Interviewer: An arginine on one strand of the target meets a phenylalanine, a threonine and a glutamate from our 85-residue minibinder. The target is a YwqK family antitoxin from Bacteroidota, possibly a single domain of it.

Target sequence: MLKRMLYLSLMIVFTFNSLSAQKNEVEYKRLTEREKGIYYFNESLYSGSCFENYPNGQKGMEGAFKNGKRDGVWTWYYENGAKKRETVYCEGKIQGVSKIWYKNGNERFK

Starting binder: LIELLKRLLREDIRELIREMRERNREARGLFRALDRNKPDDEDDRAFDRETRREQEEYVVDANREAIEEIREYRAIIRILDRLQQ

The predicted pose of the binder on its target:
Amino acid sequence: MLKRMLYLSLMIVFTFNSLSAQKNEVEYKRLTEREKGIYYFNESLYSGSCFENYPNGQKGMEGAFKNGKRDGVWTWYYENGAKKRETVYCEGKIQGVSKIWYKNGNERFK
Amino acid sequence: LIELLKRLLREDIRELIREMRERNREARGLFRALDRNKPDDEDDRAFDRETRREQEEYVVDANREAIEEIREYRAIIRILDRLQQ
Repeated sequence: MLKRMLYLSLMIVFTFNSLSAQKNEVEYKRLTEREKGIYYFNESLYSGSCFENYPNGQKGMEGAFKNGKRDGVWTWYYENGAKKRETVYCEGKIQGVSKIWYKNGNERFK
Repeated sequence: LIELLKRLLREDIRELIREMRERNREARGLFRALDRNKPDDEDDRAFDRETRREQEEYVVDANREAIEEIREYRAIIRILDRLQQ
């Protein structure tokens, strides 16, 4: 009896921690830009990660939103997996000059 | 006391000017790279055009904000100058 109660308690804690660790991640095409630069998932301003893949399954873009606006580092990729562009956003606005690369992985400027 | 405040304001103005110059230099580097060795694929060319548009907007907005701050600081310095007469 005591061991079963312990297992149930551990499973409850584990399940709760697993649910708490679950991240929001939505494919870009499922978001709706209802206003310029402001994105919704269904009826709500989206906060969470975002991605988009090429048809071949390789990642083409990834980033995050906060309250419907781009936030943090956004990265775009070529179909061969090399970085294409990296831009930092804060509250939907670019912060600084973007980095861009050739398909061979070399920066296009310094 | 007034001289110290004026000195701090002038230092802030110099930093804002330096930041604008650095931002403009970096942006010119990016724009030059976007103009060279344009991609063969139209989707990649369109991507570059959008990159340029977004970066131009950033540069214009950031420079406008810096210029407005400089004007405000210079106006404060002028007031402090008059208080010393």

How do they fit together?

Designer: All structures and binding outcomes here are computed, not measured. That arginine, the target's Arg85, faces the binder's second helix. The first helix and the following loop cover the target's Val97, Ile100, Tyr102, Arg108 and Phe109.

Interviewer: Call the best binder so far the parent. Is binding lost when it takes the mutations A46E and T51A?

Designer: Yes, predicted binding declines sharply. On the second helix, alanine at 51 still touches the target's Arg85 but lacks threonine's hydrogen bond to it. Position 46 has no lasting contact either way, so the missing hydroxyl is my suspect.

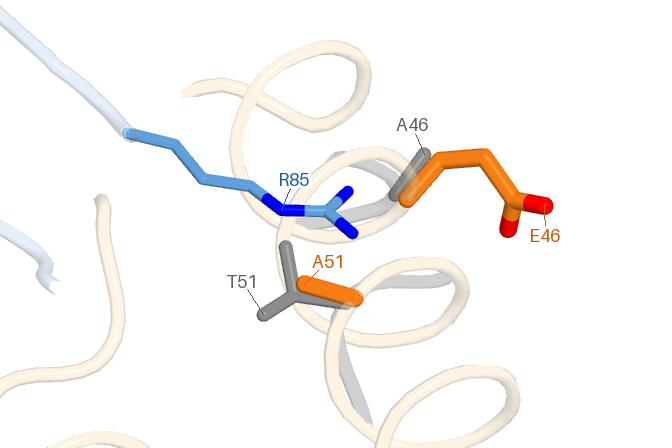
T51A and A46E near target Arg85, with the old binder overlaid on the new pose, old side chains gray, new ones orange and target residues blue. These views use one predicted model apiece and draw its polar contacts as dashes; the text goes by what most predictions agree on, which may be fewer bonds.

Interviewer: Do F47H and Y58F make the association less stable?

Designer: Yes, it is modelled as less stable. Histidine keeps the contacts of binder Phe47 with the target's Trp76, Lys84 and Arg85, but is smaller and more polar. Further along the second helix, Phe58 loses tyrosine's hydrogen bond to the target's Gly96 backbone and its contact with Gln95. Either mutation could contribute.

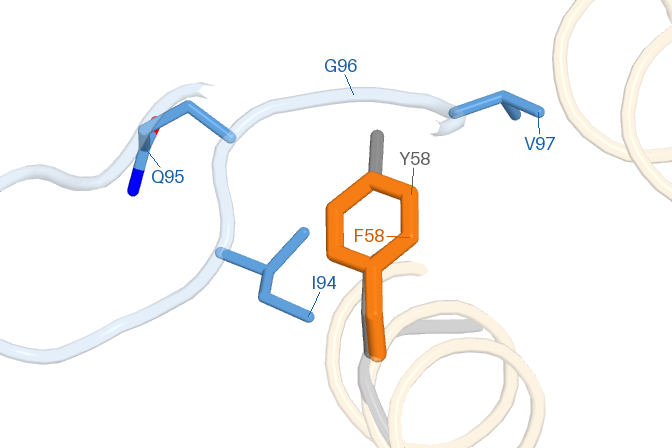
Y58F beside target Ile94, Gln95, Gly96 and Val97.

Interviewer: Suppose I claim the E54Y and Y58E mutant binds better than the parent. Do you agree?

Designer: I disagree; it is predicted to bind worse. Binder position 54 gives up its salt bridge to the target's Arg85. Glutamate at 58 reaches the target's Lys93 and Ile94, but leaves Gln95 and Gly96. New polar contacts elsewhere apparently fail to compensate.

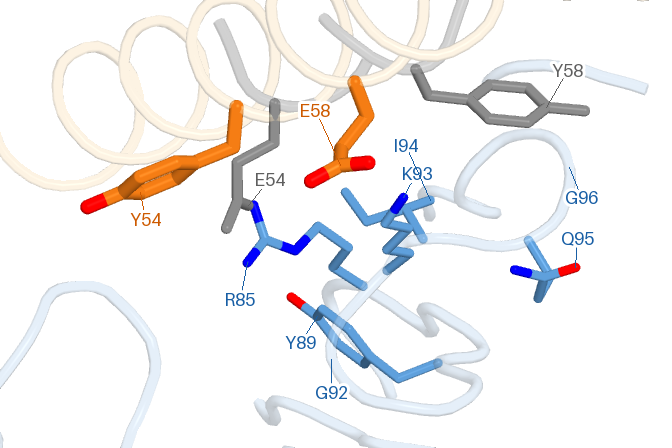
E54Y and Y58E with target residues including Arg85, Lys93, Ile94 and Gly96.

Interviewer: Does the A27V and Y58F mutant show enhanced affinity?

Designer: No, computed affinity is comparable, so the parent stays. Binder position 27 only grazes the target's Val97 either way, and Phe58 again lacks the hydrogen bond. That bond seems dispensable, which points toward F47H in the earlier pair.

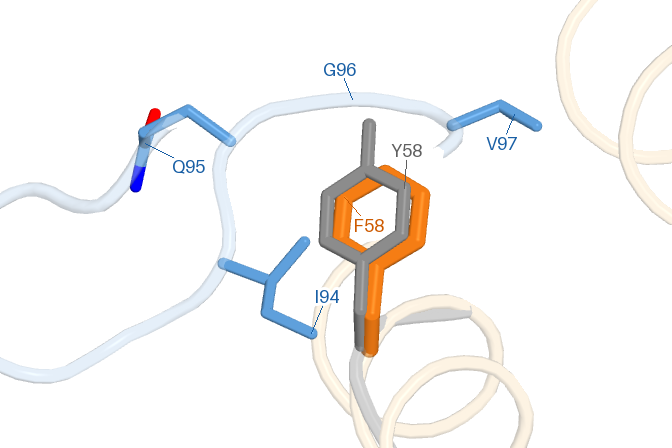
Y58F near target Ile94 through Val97, with the old binder overlaid on the new pose.

Interviewer: Is the binder worse after T51D and E54W?

Designer: Yes, far worse in the prediction. The parent's hydrogen bond and salt bridge to the target's Arg85 come from these side chains. Disturbing them is a plausible cause, but the mutant has no reliable pose to inspect.

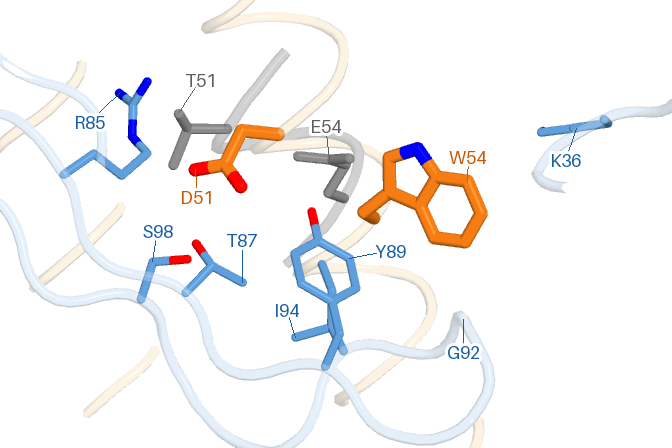
T51D and E54W with target residues including Arg85, Tyr89 and Ile94.

Interviewer: Is binding lost with L30D and F47H?

Designer: Yes, predicted binding falls steeply, and the placement is uncertain. In the parent, Leu30 on the first helix lies against the target's Val97, Ile100 and Phe109. Burying a charge there would probably be costly, on top of any penalty from histidine.

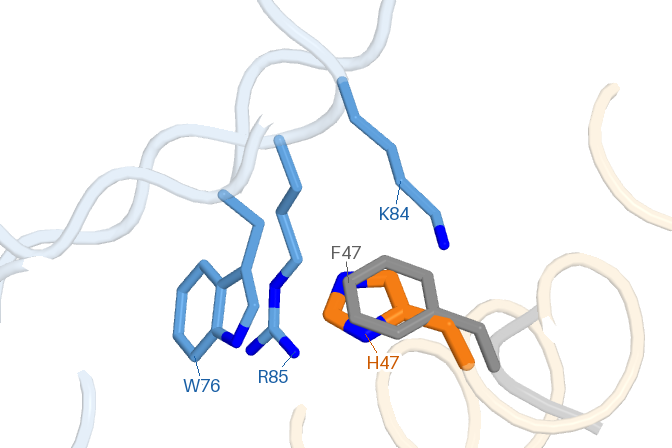
F47H beside target Trp76, Lys84 and Arg85.

Interviewer: Do E26F and D44F destabilize the association?

Designer: Yes, it is expected to be much less stable. The parent's Glu26 touches target Val97, and its Asp44 pairs with target Lys84. Phenylalanine cannot make that salt bridge, though without a trustworthy pose this explanation is tentative.

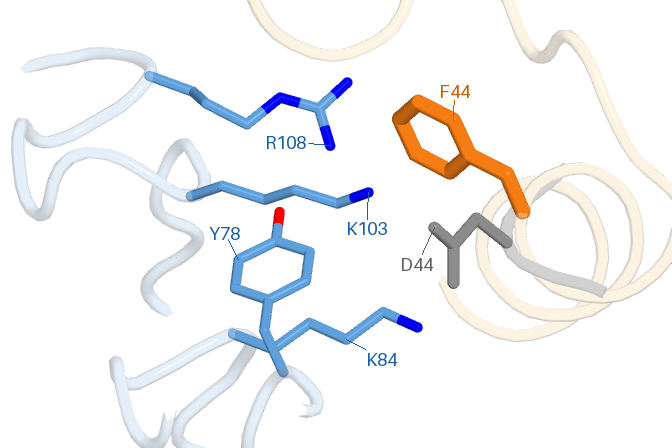
D44F overlaid on the parent's pose, near target Tyr78, Lys84, Lys103 and Arg108.

Interviewer: My claim is that E26Y with R36Q beats the parent. Agree or disagree?

Designer: Disagree; the predictions are about equal. Binder Tyr26 rests on the target's Val97 as glutamate does, and position 36 loses only a glancing contact with target Arg108. Both positions appear tolerant, but neither mutation is kept.

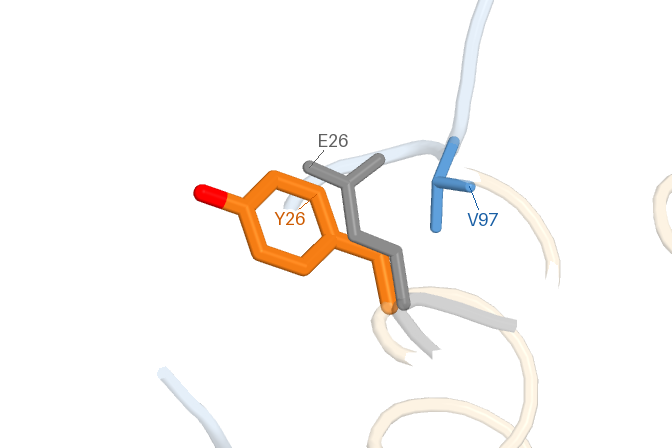
E26Y beside target Val97.

Interviewer: Do L34F and F47Y enhance affinity?

Designer: No, modelled affinity is greatly diminished. Binder position 34 still meets the target's Ile100, but tyrosine at 47 keeps only target Lys84, losing Trp76 and Arg85. The added hydroxyl may fit poorly, and the bulk at 34 may also matter.

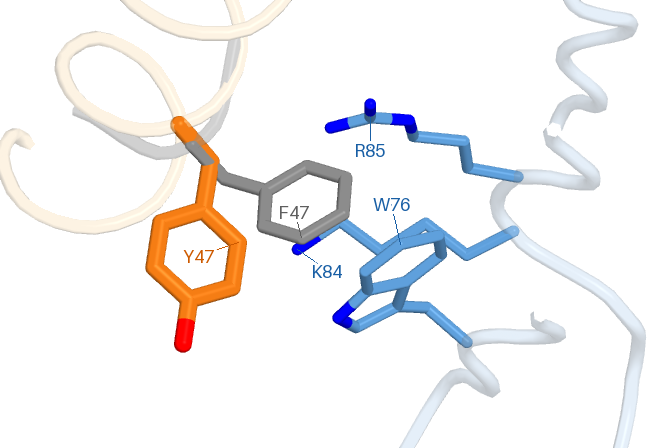
F47Y beside target Trp76, Lys84 and Arg85.

Interviewer: Is it a worse binder after R23W and F47Q?

Designer: Yes, it is predicted to bind far worse. Binder position 23 just brushes the target's Val97 either way. Glutamine at 47 retains only target Trp76, and binder Tyr58 loses its hydrogen bond. A flexible amide probably cannot replace the ring's broad surface.

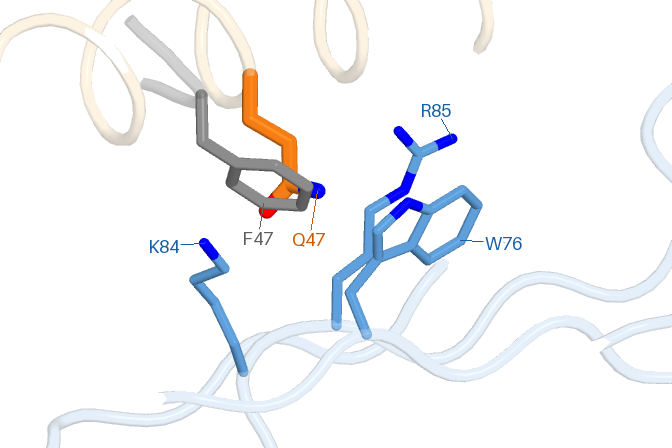
F47Q beside target Trp76, Lys84 and Arg85.

Interviewer: Is binding lost with G29F and T51W?

Designer: Yes, computed binding drops heavily, with no dependable pose. The parent's Gly29 skims target Phe109, and its Thr51 bonds to target Arg85. Large rings replacing these small residues could crowd the interface.

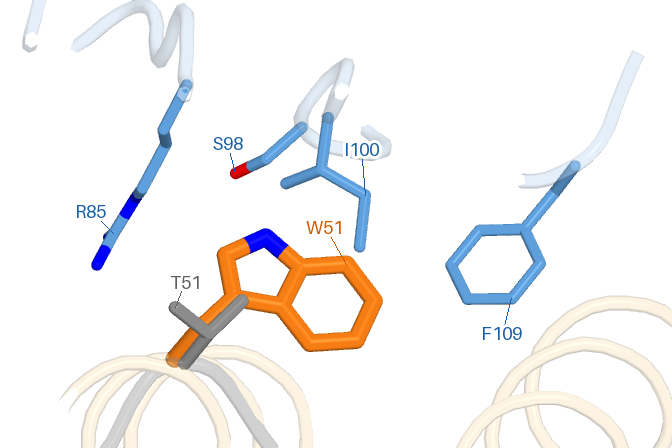
T51W among target Arg85, Ser98, Ile100 and Phe109.

Interviewer: Do L34W and R53E make the complex less stable?

Designer: Yes, much less stable in the model. Tryptophan keeps leucine's contact with the target's Ile100, position 53 stays off the interface, and binder Tyr58 loses touch with target Gln95. These contacts don't explain so large a drop.

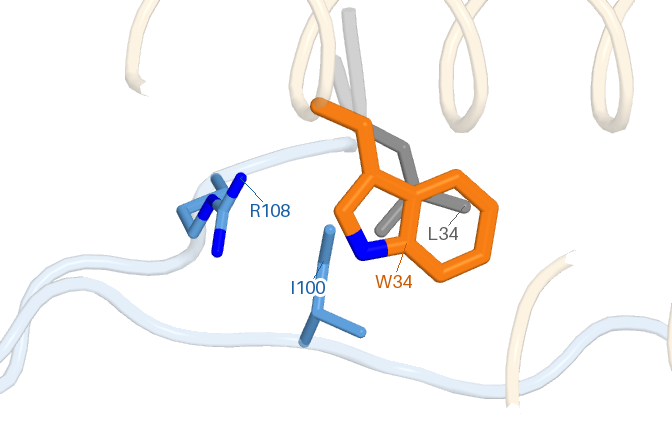
L34W beside target Ile100 and Arg108.

Interviewer: Would you agree that the E26Y and F47V mutant binds better?

Designer: No, it is expected to bind far worse. Binder Tyr26 adds contact with the target's Phe109, but valine at 47 no longer reaches target Trp76, and contacts shift elsewhere. Since E26Y is tolerated alongside R36Q, losing the ring at 47 is the likelier cause.

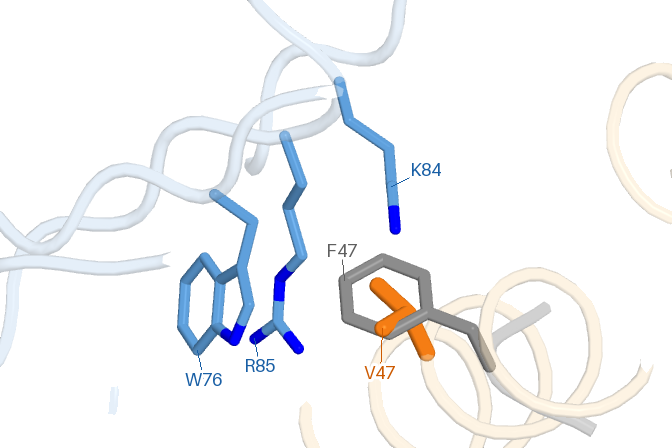
F47V beside target Trp76, Lys84 and Arg85.

Interviewer: Is affinity enhanced with A33Y and D48E?

Designer: No, predicted affinity is much diminished. Tyrosine at 33 reaches the target's Ile100 and Tyr102 but loses alanine's backbone hydrogen bond to target Arg108, and may push binder Leu34 off Ile100. Glutamate at 48 loses the salt bridge to Arg108 despite keeping the charge, so geometry probably matters too.

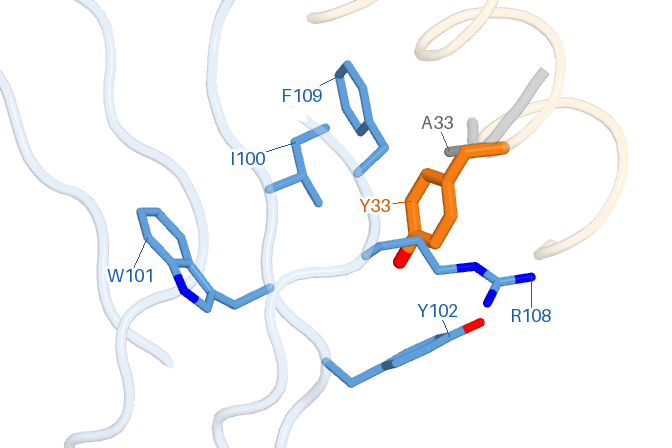
A33Y with target residues including Ile100, Tyr102, Arg108 and Phe109.

Interviewer: Is the binder worse after T51R and E54K?

Designer: Yes, far worse by prediction. Both mutations put positive charges where the parent engages the target's positive Arg85. Repulsion is a reasonable inference, although no convincing pose emerges.

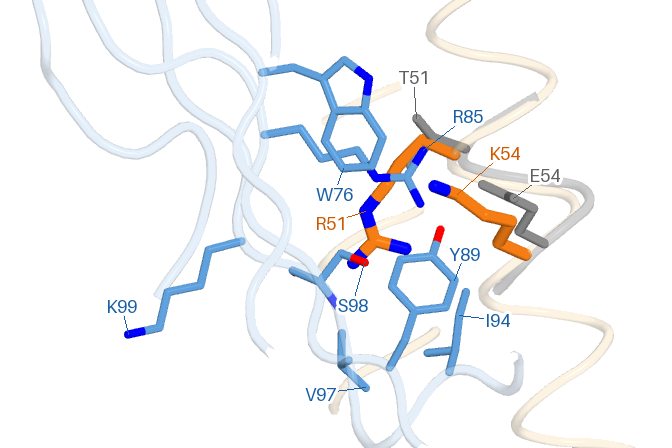
T51R and E54K overlaid on the parent's pose, with target residues including Arg85, Tyr89 and Ser98.

Interviewer: Is binding lost with N37D and E56K?

Designer: No, predicted binding improves, and this mutant becomes the parent. In the binder's loop, Asp37 keeps asparagine's packing and hydrogen bond with the target's Tyr102, and adds a backbone hydrogen bond to target Arg108. A negative charge may suit that neighborhood. Position 56 makes no lasting contact, but its share cannot be separated.

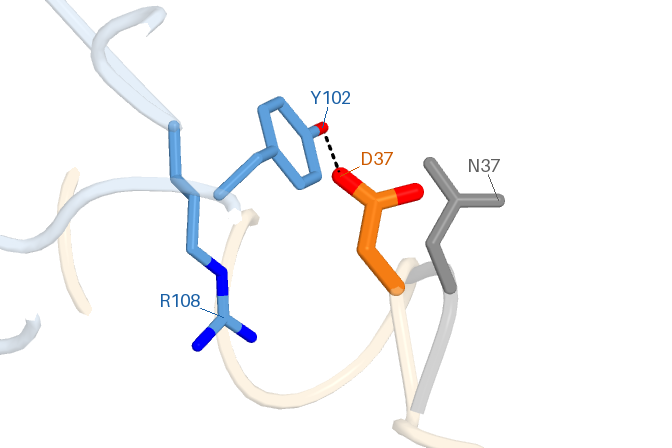
N37D beside target Tyr102 and Arg108.

Interviewer: On that parent, do L30E and L34D make the association less stable?

Designer: Yes, modelled stability falls greatly. Binder Glu30 loses the target's Val97, while binder Asp34 leaves target Ile100 to bond with Tyr102. The binder's Asp37 loses its hydrogen bonds. Carboxylates seem poor replacements for leucines over this hydrophobic patch.

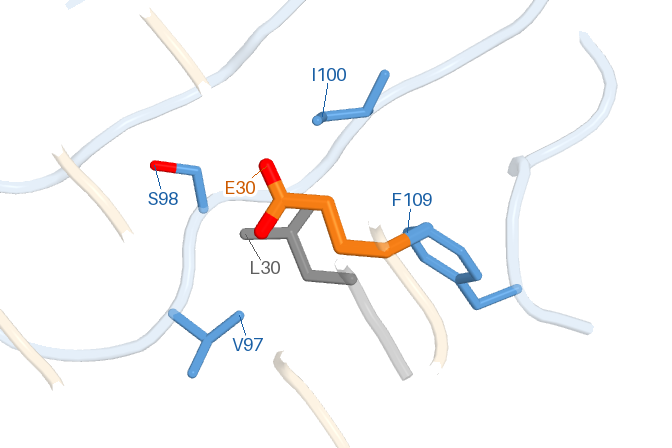
L30E among target Val97, Ser98, Ile100 and Phe109.

Interviewer: I claim G29W with D44Q makes a better binder. Agree?

Designer: I disagree; computed binding is far worse. Tryptophan at 29 now lies against the target's Phe109, while glutamine at 44 turns the salt bridge with target Lys84 into a hydrogen bond. The lost charge, the added bulk or both could be responsible.

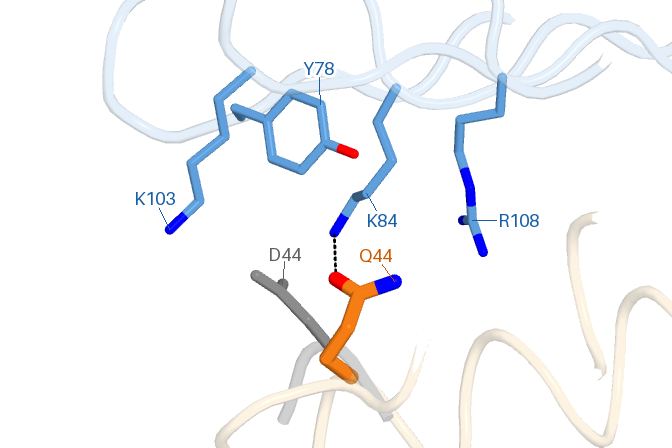
D44Q near target Tyr78, Lys84, Lys103 and Arg108.

Interviewer: Does the Q55M and V60P mutant show enhanced affinity?

Designer: Yes, predicted affinity is enhanced, and both mutations are kept. Methionine gives up glutamine's hydrogen bonds to the target's Ser98, still touches it and Val97, and adds Ile94. Binder Tyr58 also gains target Val97, so nonpolar packing may outweigh the lost bonds. Binder Pro60 has no steady contact, but proline can bend a helix, so neither mutation gets sole credit.

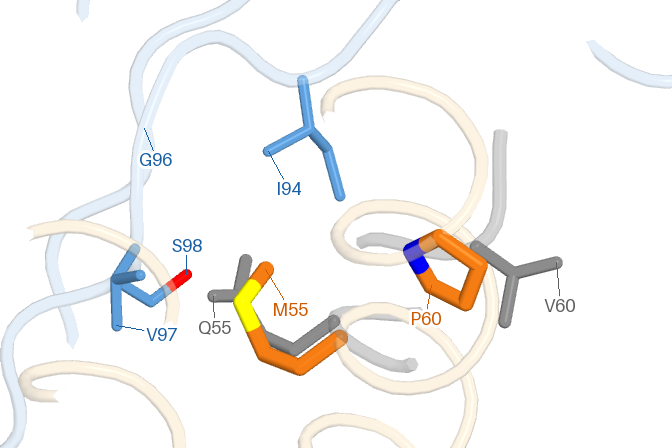
Q55M and V60P with target Ile94, Gly96, Val97 and Ser98.

Interviewer: Which design is best overall?

Designer: The one carrying N37D, Q55M, E56K and V60P. It is predicted to bind better than the start, with a confidently modelled interface.

Final binder: LIELLKRLLREDIRELIREMRERNREARGLFRALDRDKPDDEDDRAFDRETRREMKEYVPDANREAIEEIREYRAIIRILDRLQQ

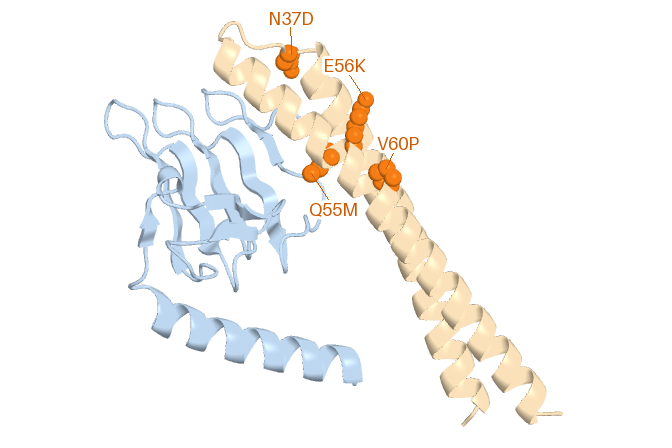
The final complex, with the target pale blue, the binder pale orange and side chains that differ from the start as orange spheres.

Interviewer: What does this target want from a binder?

Designer: The mutations come in pairs, so individual preferences are inferred. Around the target's Arg85, the predictions favor phenylalanine at binder position 47, a small hydrogen-bonding threonine at 51 and glutamate at 54. They favor aspartates at 44 and 48, facing target Lys84 and Arg108, and at 37, beside target Tyr102.

Over the target's nonpolar surface, they favor binder leucines at 30 and 34, methionine at 55 and an aromatic ring at 58, whose hydroxyl looks optional. They disfavor acids replacing those leucines, positive charges facing target Arg85, and large rings at binder positions 29, 33, 34 and 51.